The target is a bacterial protein annotated as containing a soluble ligand binding domain, and the sequence used here may be just one domain of it.

Target sequence: MQLRDALKQKLAEYAPAAEVSVIVGEVQSFNVSLIGKVQRANRYKLKTPTTVLDLLALAGGFSDFADPDRIVVLRPEPFSVQGRRTGQTYKRLPFNYKKVISAGGESENFALQPGDIVVVP

The site is a surface made mostly of strands, with nonpolar side chains set among polar and charged ones. A helical minibinder lies against it through helices 1 and 3.

Starting binder: DSESKDILIELIKNQKNKAEKLKEILKEYDSEKAKEIIKKFEKMLKKLKKLEKEVEKKKSNLKKAMIEVIVIIDYMREVKEEVEEEVEKEEQ

Modelled complex:
């Protein structure tokens, strides 16, 4: 049983079936972008938990002259001043492909979140 | 690679809009620090406008443009802290 299914079971214990259905039914797909030296740079609509490595595979892998050791994920963060929304800023999450595919590096293959931009120089 | 170009242009435009909004907020304050931060945003906006034109003109050099956008994003995060500090100070 996957973690998601376990969470659904626990939520059903605390809420009537109709309320649980509404809460769970609001889980939808999310969008990410992939740019740079990959076979299929594009905007991707993802329907399941997806890691950086999964996205690279969906895109057909690297194109010629990619620098896999310098991949960066730009992750949006909400930004407000005086309670006013001023858009979003991004934090930079480095992703080292060779380290991730090495033994013991799997934990660095983190999951994508809505609005992530993966950049392959 | 037109998709990489389009996404990169969208990212540049979002950063320009953020810098403009923060600059306008800071104009509400009379402090010398607010004026210094406004100048930082003005320089940043000039760089973003030039970069946008460069990305629109050529099919090459996307690697350089991607790197420059990332550097500007890091700087924007750095200046953001200065904005938060100045706004909080002036509203006490």
């Amino acid at each position: 049983m996957q973690l998601r299914d376990a969470l659904k079971q626990k939520l059903a214990e605390y809420a009537p079936a109709a309320e649980v259905s509404v809460i769970v039914g609001e889980v939808q797909s999310f969008n990410v972008s992939l740019i740079g030296k990959v076979q299929r740079a594009n905007r991707y609509k993802l329907k399941t938990p997806t890691t950086v490595l999964d996205l690279l595979a969906l895109a057909g892998g690297f194109s010629d002259f990619a620098d896999p050791d310098r991949i960066v994920v730009l992750r949006p963060e909400p930004f407000s001043v005086q309670g006013r929304r001023t858009g979003q800023t991004y934090k930079r999450l480095p992703f080292n492909y060779k380290k991730v595919i090495s033994a013991g590096g799997e934990s660095e293959n983190f999951a994508l979140q809505p609005g992530d931009i993966v950049v392959v120089p | 690679d037109s998709e990489s170009k389009d996404i990169l242009i969208e990212l540049i435009k979002n950063q320009k809009n953020k810098a403009e909004k923060l600059k306008e907020i800071l104009k509400e304050y009379d402090s010398e620090k607010a004026k210094e931060i406004i100048k930082k945003f003005e320089k940043m906006l000039k760089k973003l406008k030039k970069l946008e034109k460069e990305v629109e003109k050529k099919k090459s050099n996307l690697k350089k443009a991607m790197i420059e956008v990332i550097v500007i994003i890091d700087y924007m995060r750095e200046v953001k802290e200065e904005v938060e500090e100045e706004v909080e100070k002036e509203e006490q």

All structures and all effects on binding come from computation, with nothing measured. Each design is made from the best one so far, called the reference, and compared with it. Swaps are always in the binder, and target residues are labelled as such.

## Design 1: K80->A

K80, in helix 3, rests against target F79 and T89. Next to the reference, the K80->A variant is predicted to bind better, and it becomes the new reference. Alanine keeps the contact with target F79, while binder K18 gains one with the same ring. Removing a long, charged side chain may let the helices settle more comfortably here.

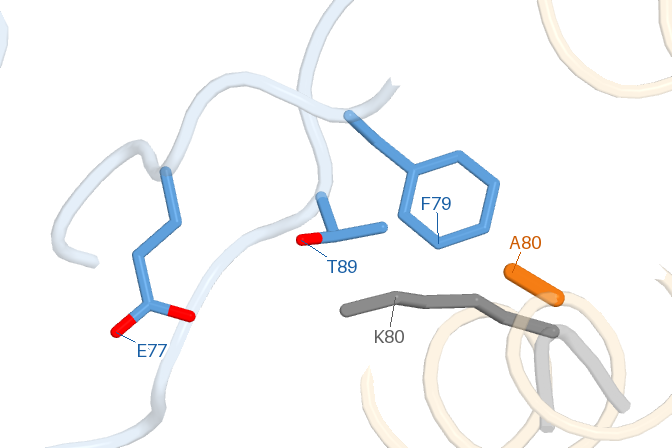
K80->A near target E77, F79 and T89, with the old side chain gray, the new one orange and target residues blue. Each close-up shows one of several predicted models, with close polar atoms joined by dashes; the description keeps to bonds found in a majority of the models.

## Design 2: I7->D

I7, in helix 1, packs against target S33, I35 and R43. The predicted effect of I7->D on binding is strongly detrimental, so the swap is dropped. The variant has no reliable modelled placement, leaving no new contacts to read. Burying a carboxylate against target I35 is probably too costly.

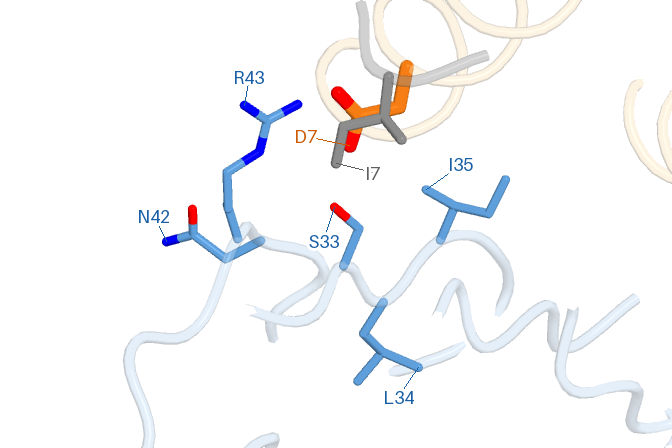
I7->D near target S33, L34, I35, N42 and R43.

## Design 3: A80->F

A80 touches only target F79. Relative to the reference, A80->F makes a poorer predicted binder, and alanine stays. The ring reaches target F79 and T89, as lysine did, and binder K18 loses its contact with target F79. The added bulk may undo the fit that alanine allowed.

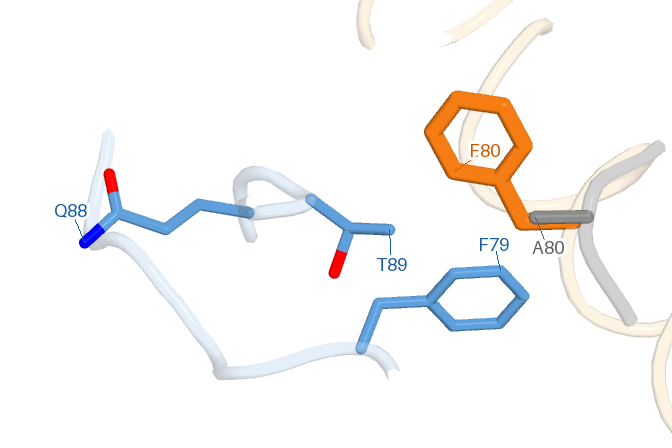
A80->F near target F79, Q88 and T89.

## Design 4: M66->F

M66, in helix 3, lies on target I35, G36 and V119. For M66->F, the computed effect is very unfavorable for binding, and the swap is discarded. Phenylalanine meets the same residues, but binder I70 loses touch with target L74. A rigid ring probably cannot mold itself to this patch as flexible methionine does.

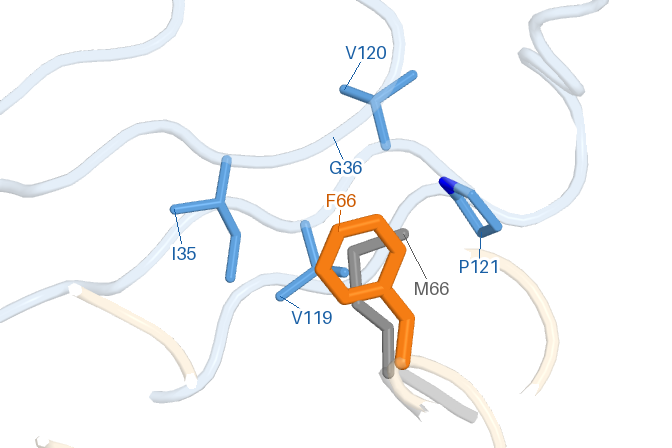
M66->F near target I35, G36, V119, V120 and P121.

## Design 5: S4->D

S4, early in helix 1, sits against target I35 and hydrogen-bonds to the backbone of target G36. The S4->D variant is expected to bind far worse than the reference, which stands. Both contacts survive, so they do not explain the drop. This close approach to the backbone may leave little tolerance for a larger or charged group.

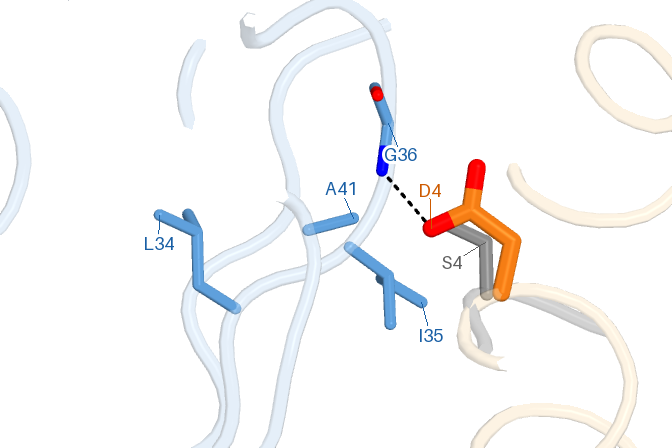
S4->D near target L34, I35, G36 and A41.

## Design 6: E10->Y + E84->V

E10, in helix 1, forms a salt bridge with target R43, and E84, in helix 3, leans on target F79. Their joint replacement has a strongly detrimental effect on predicted binding, and neither swap is kept. Y10 only grazes target R43 and Y90, while V84 still meets target F79. The lost salt bridge is a plausible cause, but the swaps are not tested separately.

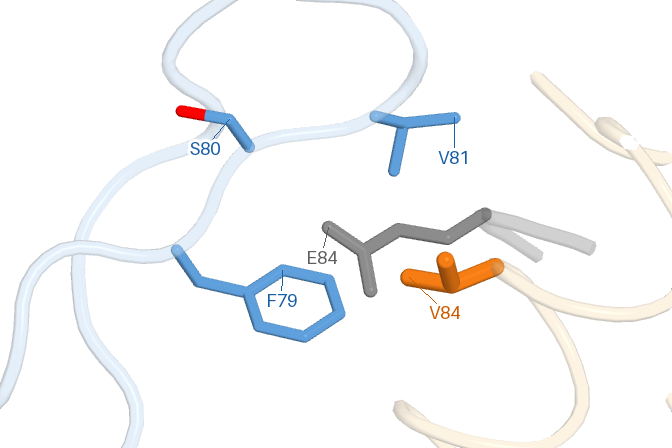
E84->V near target F79, S80 and V81.

## Design 7: I25->T

I25, in helix 1, packs against target V81 and R84. Relative to the reference, I25->T gives a weaker modelled binder and is set aside. Threonine makes only glancing contact with target V81 and Q82, and binder E28 loses a salt bridge to target R84. The shorter, more polar side chain probably covers the target's valine poorly.

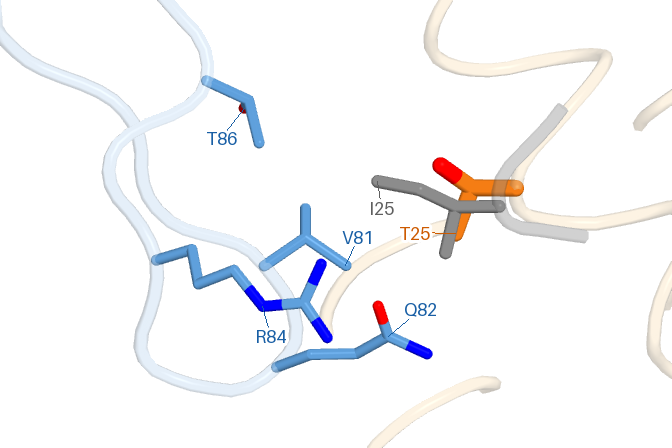
I25->T near target V81, Q82, R84 and T86.

## Design 8: R77->V

Binder R77, in helix 3, pairs with target E77 in a salt bridge. R77->V comes out about neutral for predicted binding, so arginine remains. Valine loses the bridge and just brushes target T89 and Y90. The ion pair apparently adds little, perhaps because both charges are also well satisfied by water.

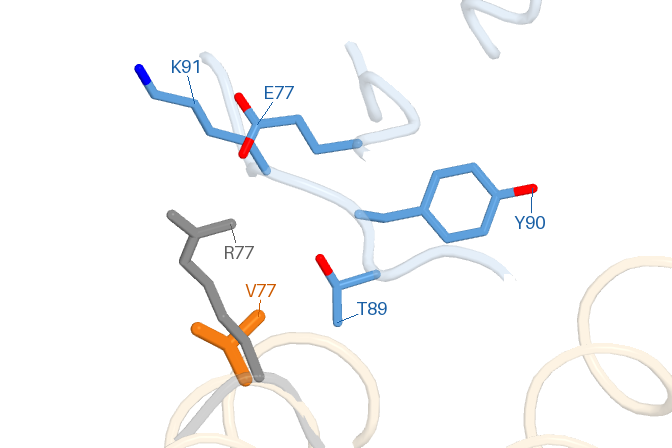
R77->V near target E77, T89, Y90 and K91.

## Design 9: E3->F

E3, near the start of helix 1, touches target A41 and N42. Next to the reference, the E3->F variant is predicted to bind better, and it is carried forward. The ring keeps those neighbors and adds target S33, I35 and R43, while binder L8 also reaches target I35. Phenylalanine likely covers surface that glutamate left open, extending the nonpolar patch.

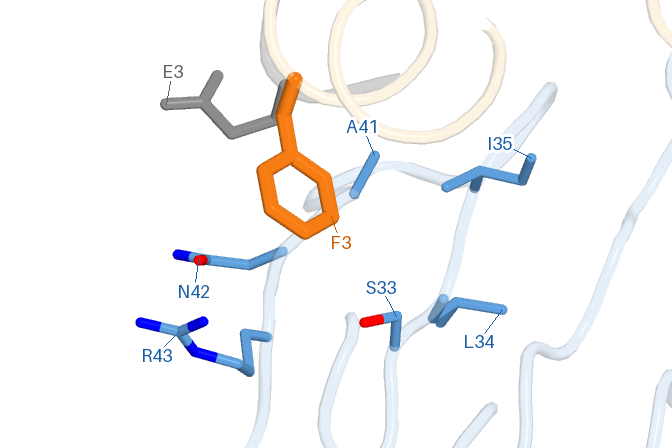
E3->F near target S33, L34, I35, A41, N42 and R43.

## Design 10: L22->M + A80->L + E84->V

L22, in helix 1, rests on target T86, while A80 contacts target F79 and E84 skims it. The combined effect on computed binding is roughly neutral, and the reference is unchanged. All the new side chains pack on target F79, but binder K18 loses that contact, so gains and losses may cancel. E84->V is tolerated in this company, which casts some suspicion on E10->Y in design 6.

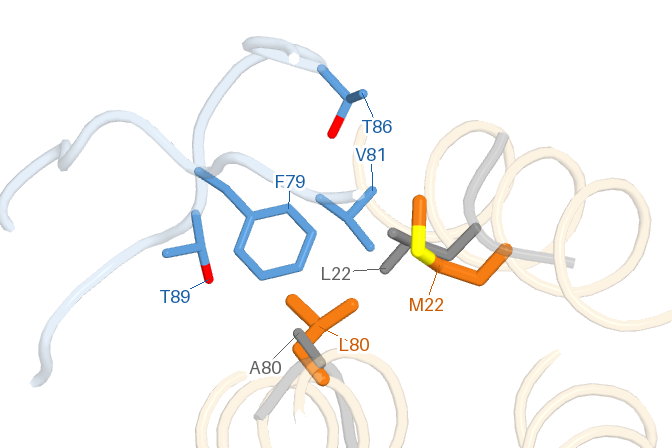
L22->M and A80->L near target F79, V81, T86 and T89.

## Design 11: S4->I + I70->M

S4 contacts target I35 and the backbone of target G36, and I70, in helix 3, packs on target V72, R92 and V119. Relative to the reference, the pair makes a much poorer predicted binder and is rejected. I4 keeps target I35 but lacks the hydrogen bond, and M70 trades target R92 and V119 for target L74. Either change could be responsible.

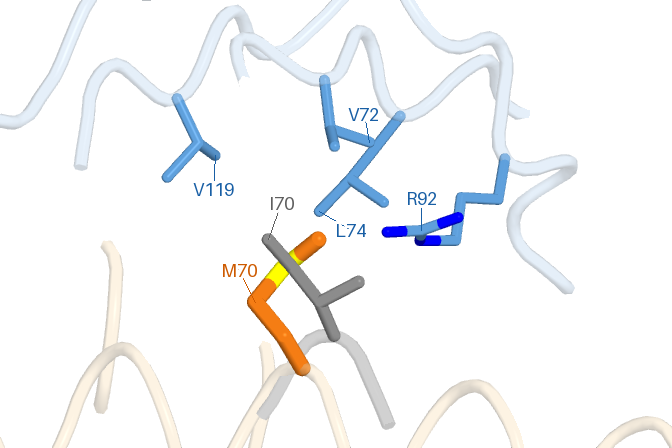
I70->M near target V72, L74, R92 and V119.

## Design 12: L22->H + E81->Q + E91->A

L22 lies on target T86, while in helix 3, E81 and E91 lightly touch target F79 and Q82, respectively. This set is computed to be very unfavorable for binding and is not adopted. H22 shifts to target F79, Q81 and A91 make no lasting contact, and binder K18 loses its hydrogen bonds to target T86. A polar ring at position 22 may disturb this region, though no swap is isolated.

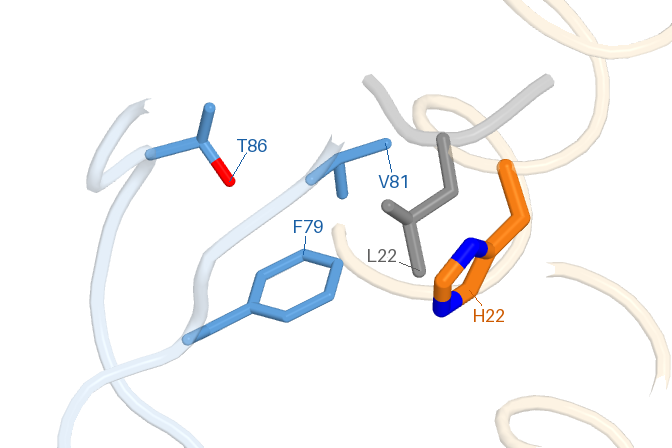
L22->H near target F79, V81 and T86.

## Design 13: S4->H

S4 again starts against target I35, hydrogen-bonded to target G36. The S4->H variant is predicted to bind far worse than the reference, so serine stays. Histidine preserves both contacts, yet binder F3 loses target S33 and binder L8 loses target I35. Every replacement tried here is larger than serine, which suggests crowding.

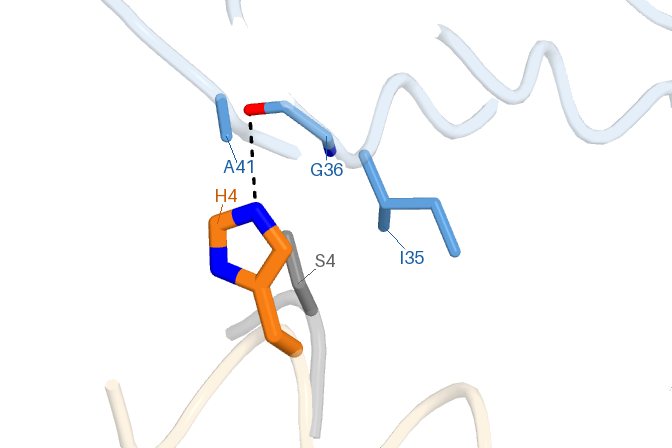
S4->H near target I35, G36 and A41.

## Design 14: R77->Y

Binder R77 has its salt bridge to target E77. The effect of R77->Y on modelled binding is about neutral, and the reference holds. Tyrosine hydrogen-bonds to target E77 and lies against target Y90 and K91. Together with the valine result, this suggests a permissive position.

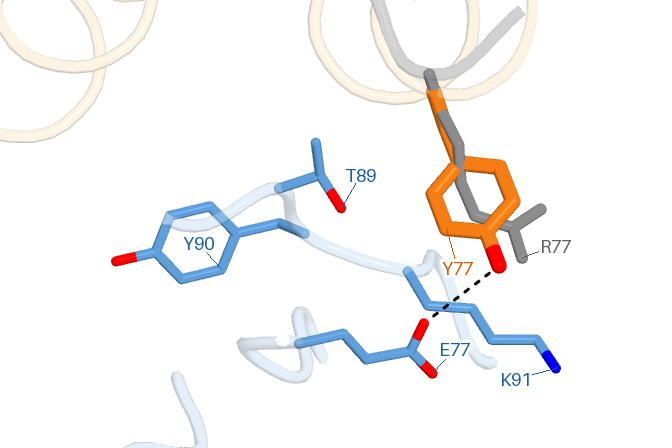
R77->Y near target E77, T89, Y90 and K91.

## Design 15: N14->E + E91->N

N14, in helix 1, only grazes target Q88 and Y90, as E91 does target Q82. Relative to the reference, these swaps make a better predicted binder, and both are kept. E14 packs on target Y90 and hydrogen-bonds to it, whereas N91 stays marginal. Glutamate's longer reach is a likely explanation, but the credit belongs to the pair.

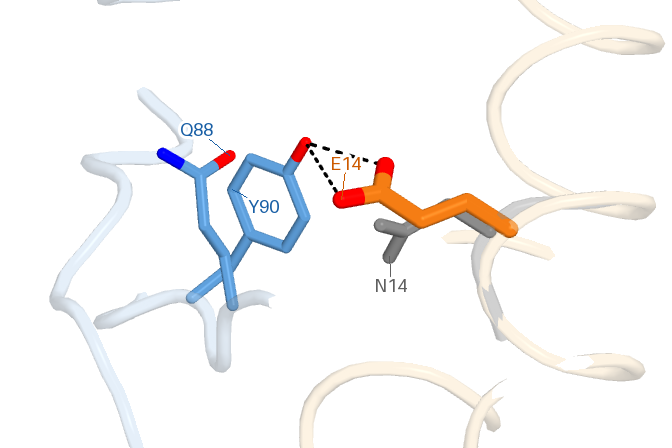
N14->E near target Q88 and Y90.

## Design 16: I7->V + K18->F + R77->K

I7 packs on target I35 and I117. K18, in helix 1, touches target F79 and Q88 and hydrogen-bonds to target T86, while R77 rests on target T89 in this reference. The expected effect on binding is favorable, and all three swaps are carried forward.

V7 keeps the same partners, and K77 adds a salt bridge to target E77. F18 gives up the hydrogen bonds but spreads across target F79, T86, G87, Q88 and T89. That broad packing may drive the gain, although it is never tested alone.

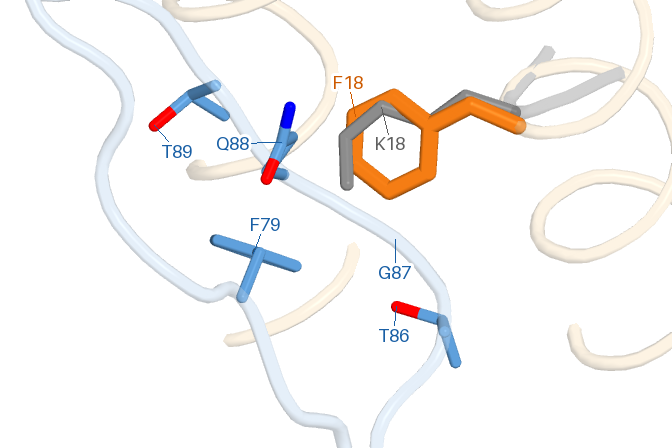
K18->F near target F79, T86, G87, Q88 and T89.

## Design 17: K5->R

K5, in helix 1, has no persistent contact with the target. The K5->R variant is predicted to bind about as well as the reference, so lysine is retained. Arginine makes no lasting contact either, which probably explains why so little changes.

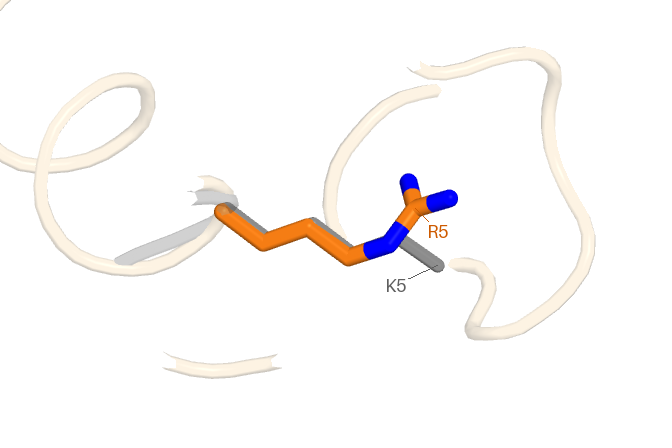
K5->R, with no target residue close enough to be drawn.

## What the target wants

The best overall is design 16, which carries E3->F + I7->V + N14->E + K18->F + R77->K + K80->A + E91->N. Its interface is confidently modelled, and it is predicted to bind far better than the starting binder.

Final binder: DSFSKDVLIELIKEQKNFAEKLKEILKEYDSEKAKEIIKKFEKMLKKLKKLEKEVEKKKSNLKKAMIEVIVIIDYMKEVAEEVEEEVEKENQ

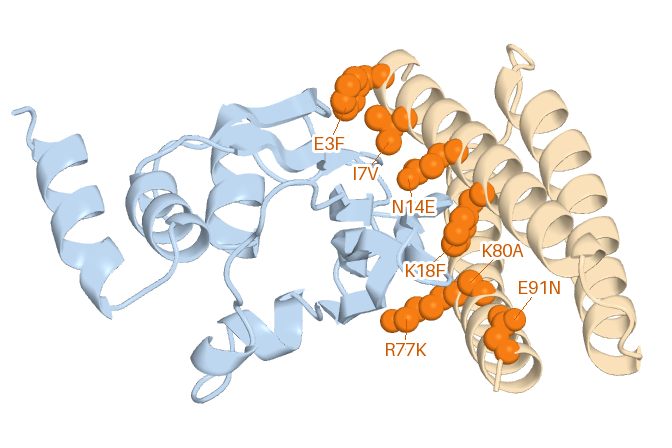
The final complex, with the target pale blue, the binder pale orange and side chains that differ from the start as orange spheres.

The predictions favor close nonpolar cover around target I35: an aromatic ring at binder position 3, a branched aliphatic residue at 7 and flexible methionine at 66, with a small serine at 4 bonding to target G36. Binder L11, I70 and I73 extend the interface over target V72, L74, Y90 and I117, though none is varied alone.

Around target F79 and V81, they favor alanine at binder position 80 and isoleucine at 25. Phenylalanine at 18 and a hydrogen-bonding glutamate at 14 are supported only in combination with other swaps. Position 77 accepts varied chemistry.

The changes to avoid, by these predictions, are aspartate at 7, larger residues at 4, phenylalanine at 66 or 80, and threonine at 25. More tentatively, they argue for keeping glutamate at 10 and a nonpolar side chain at 22.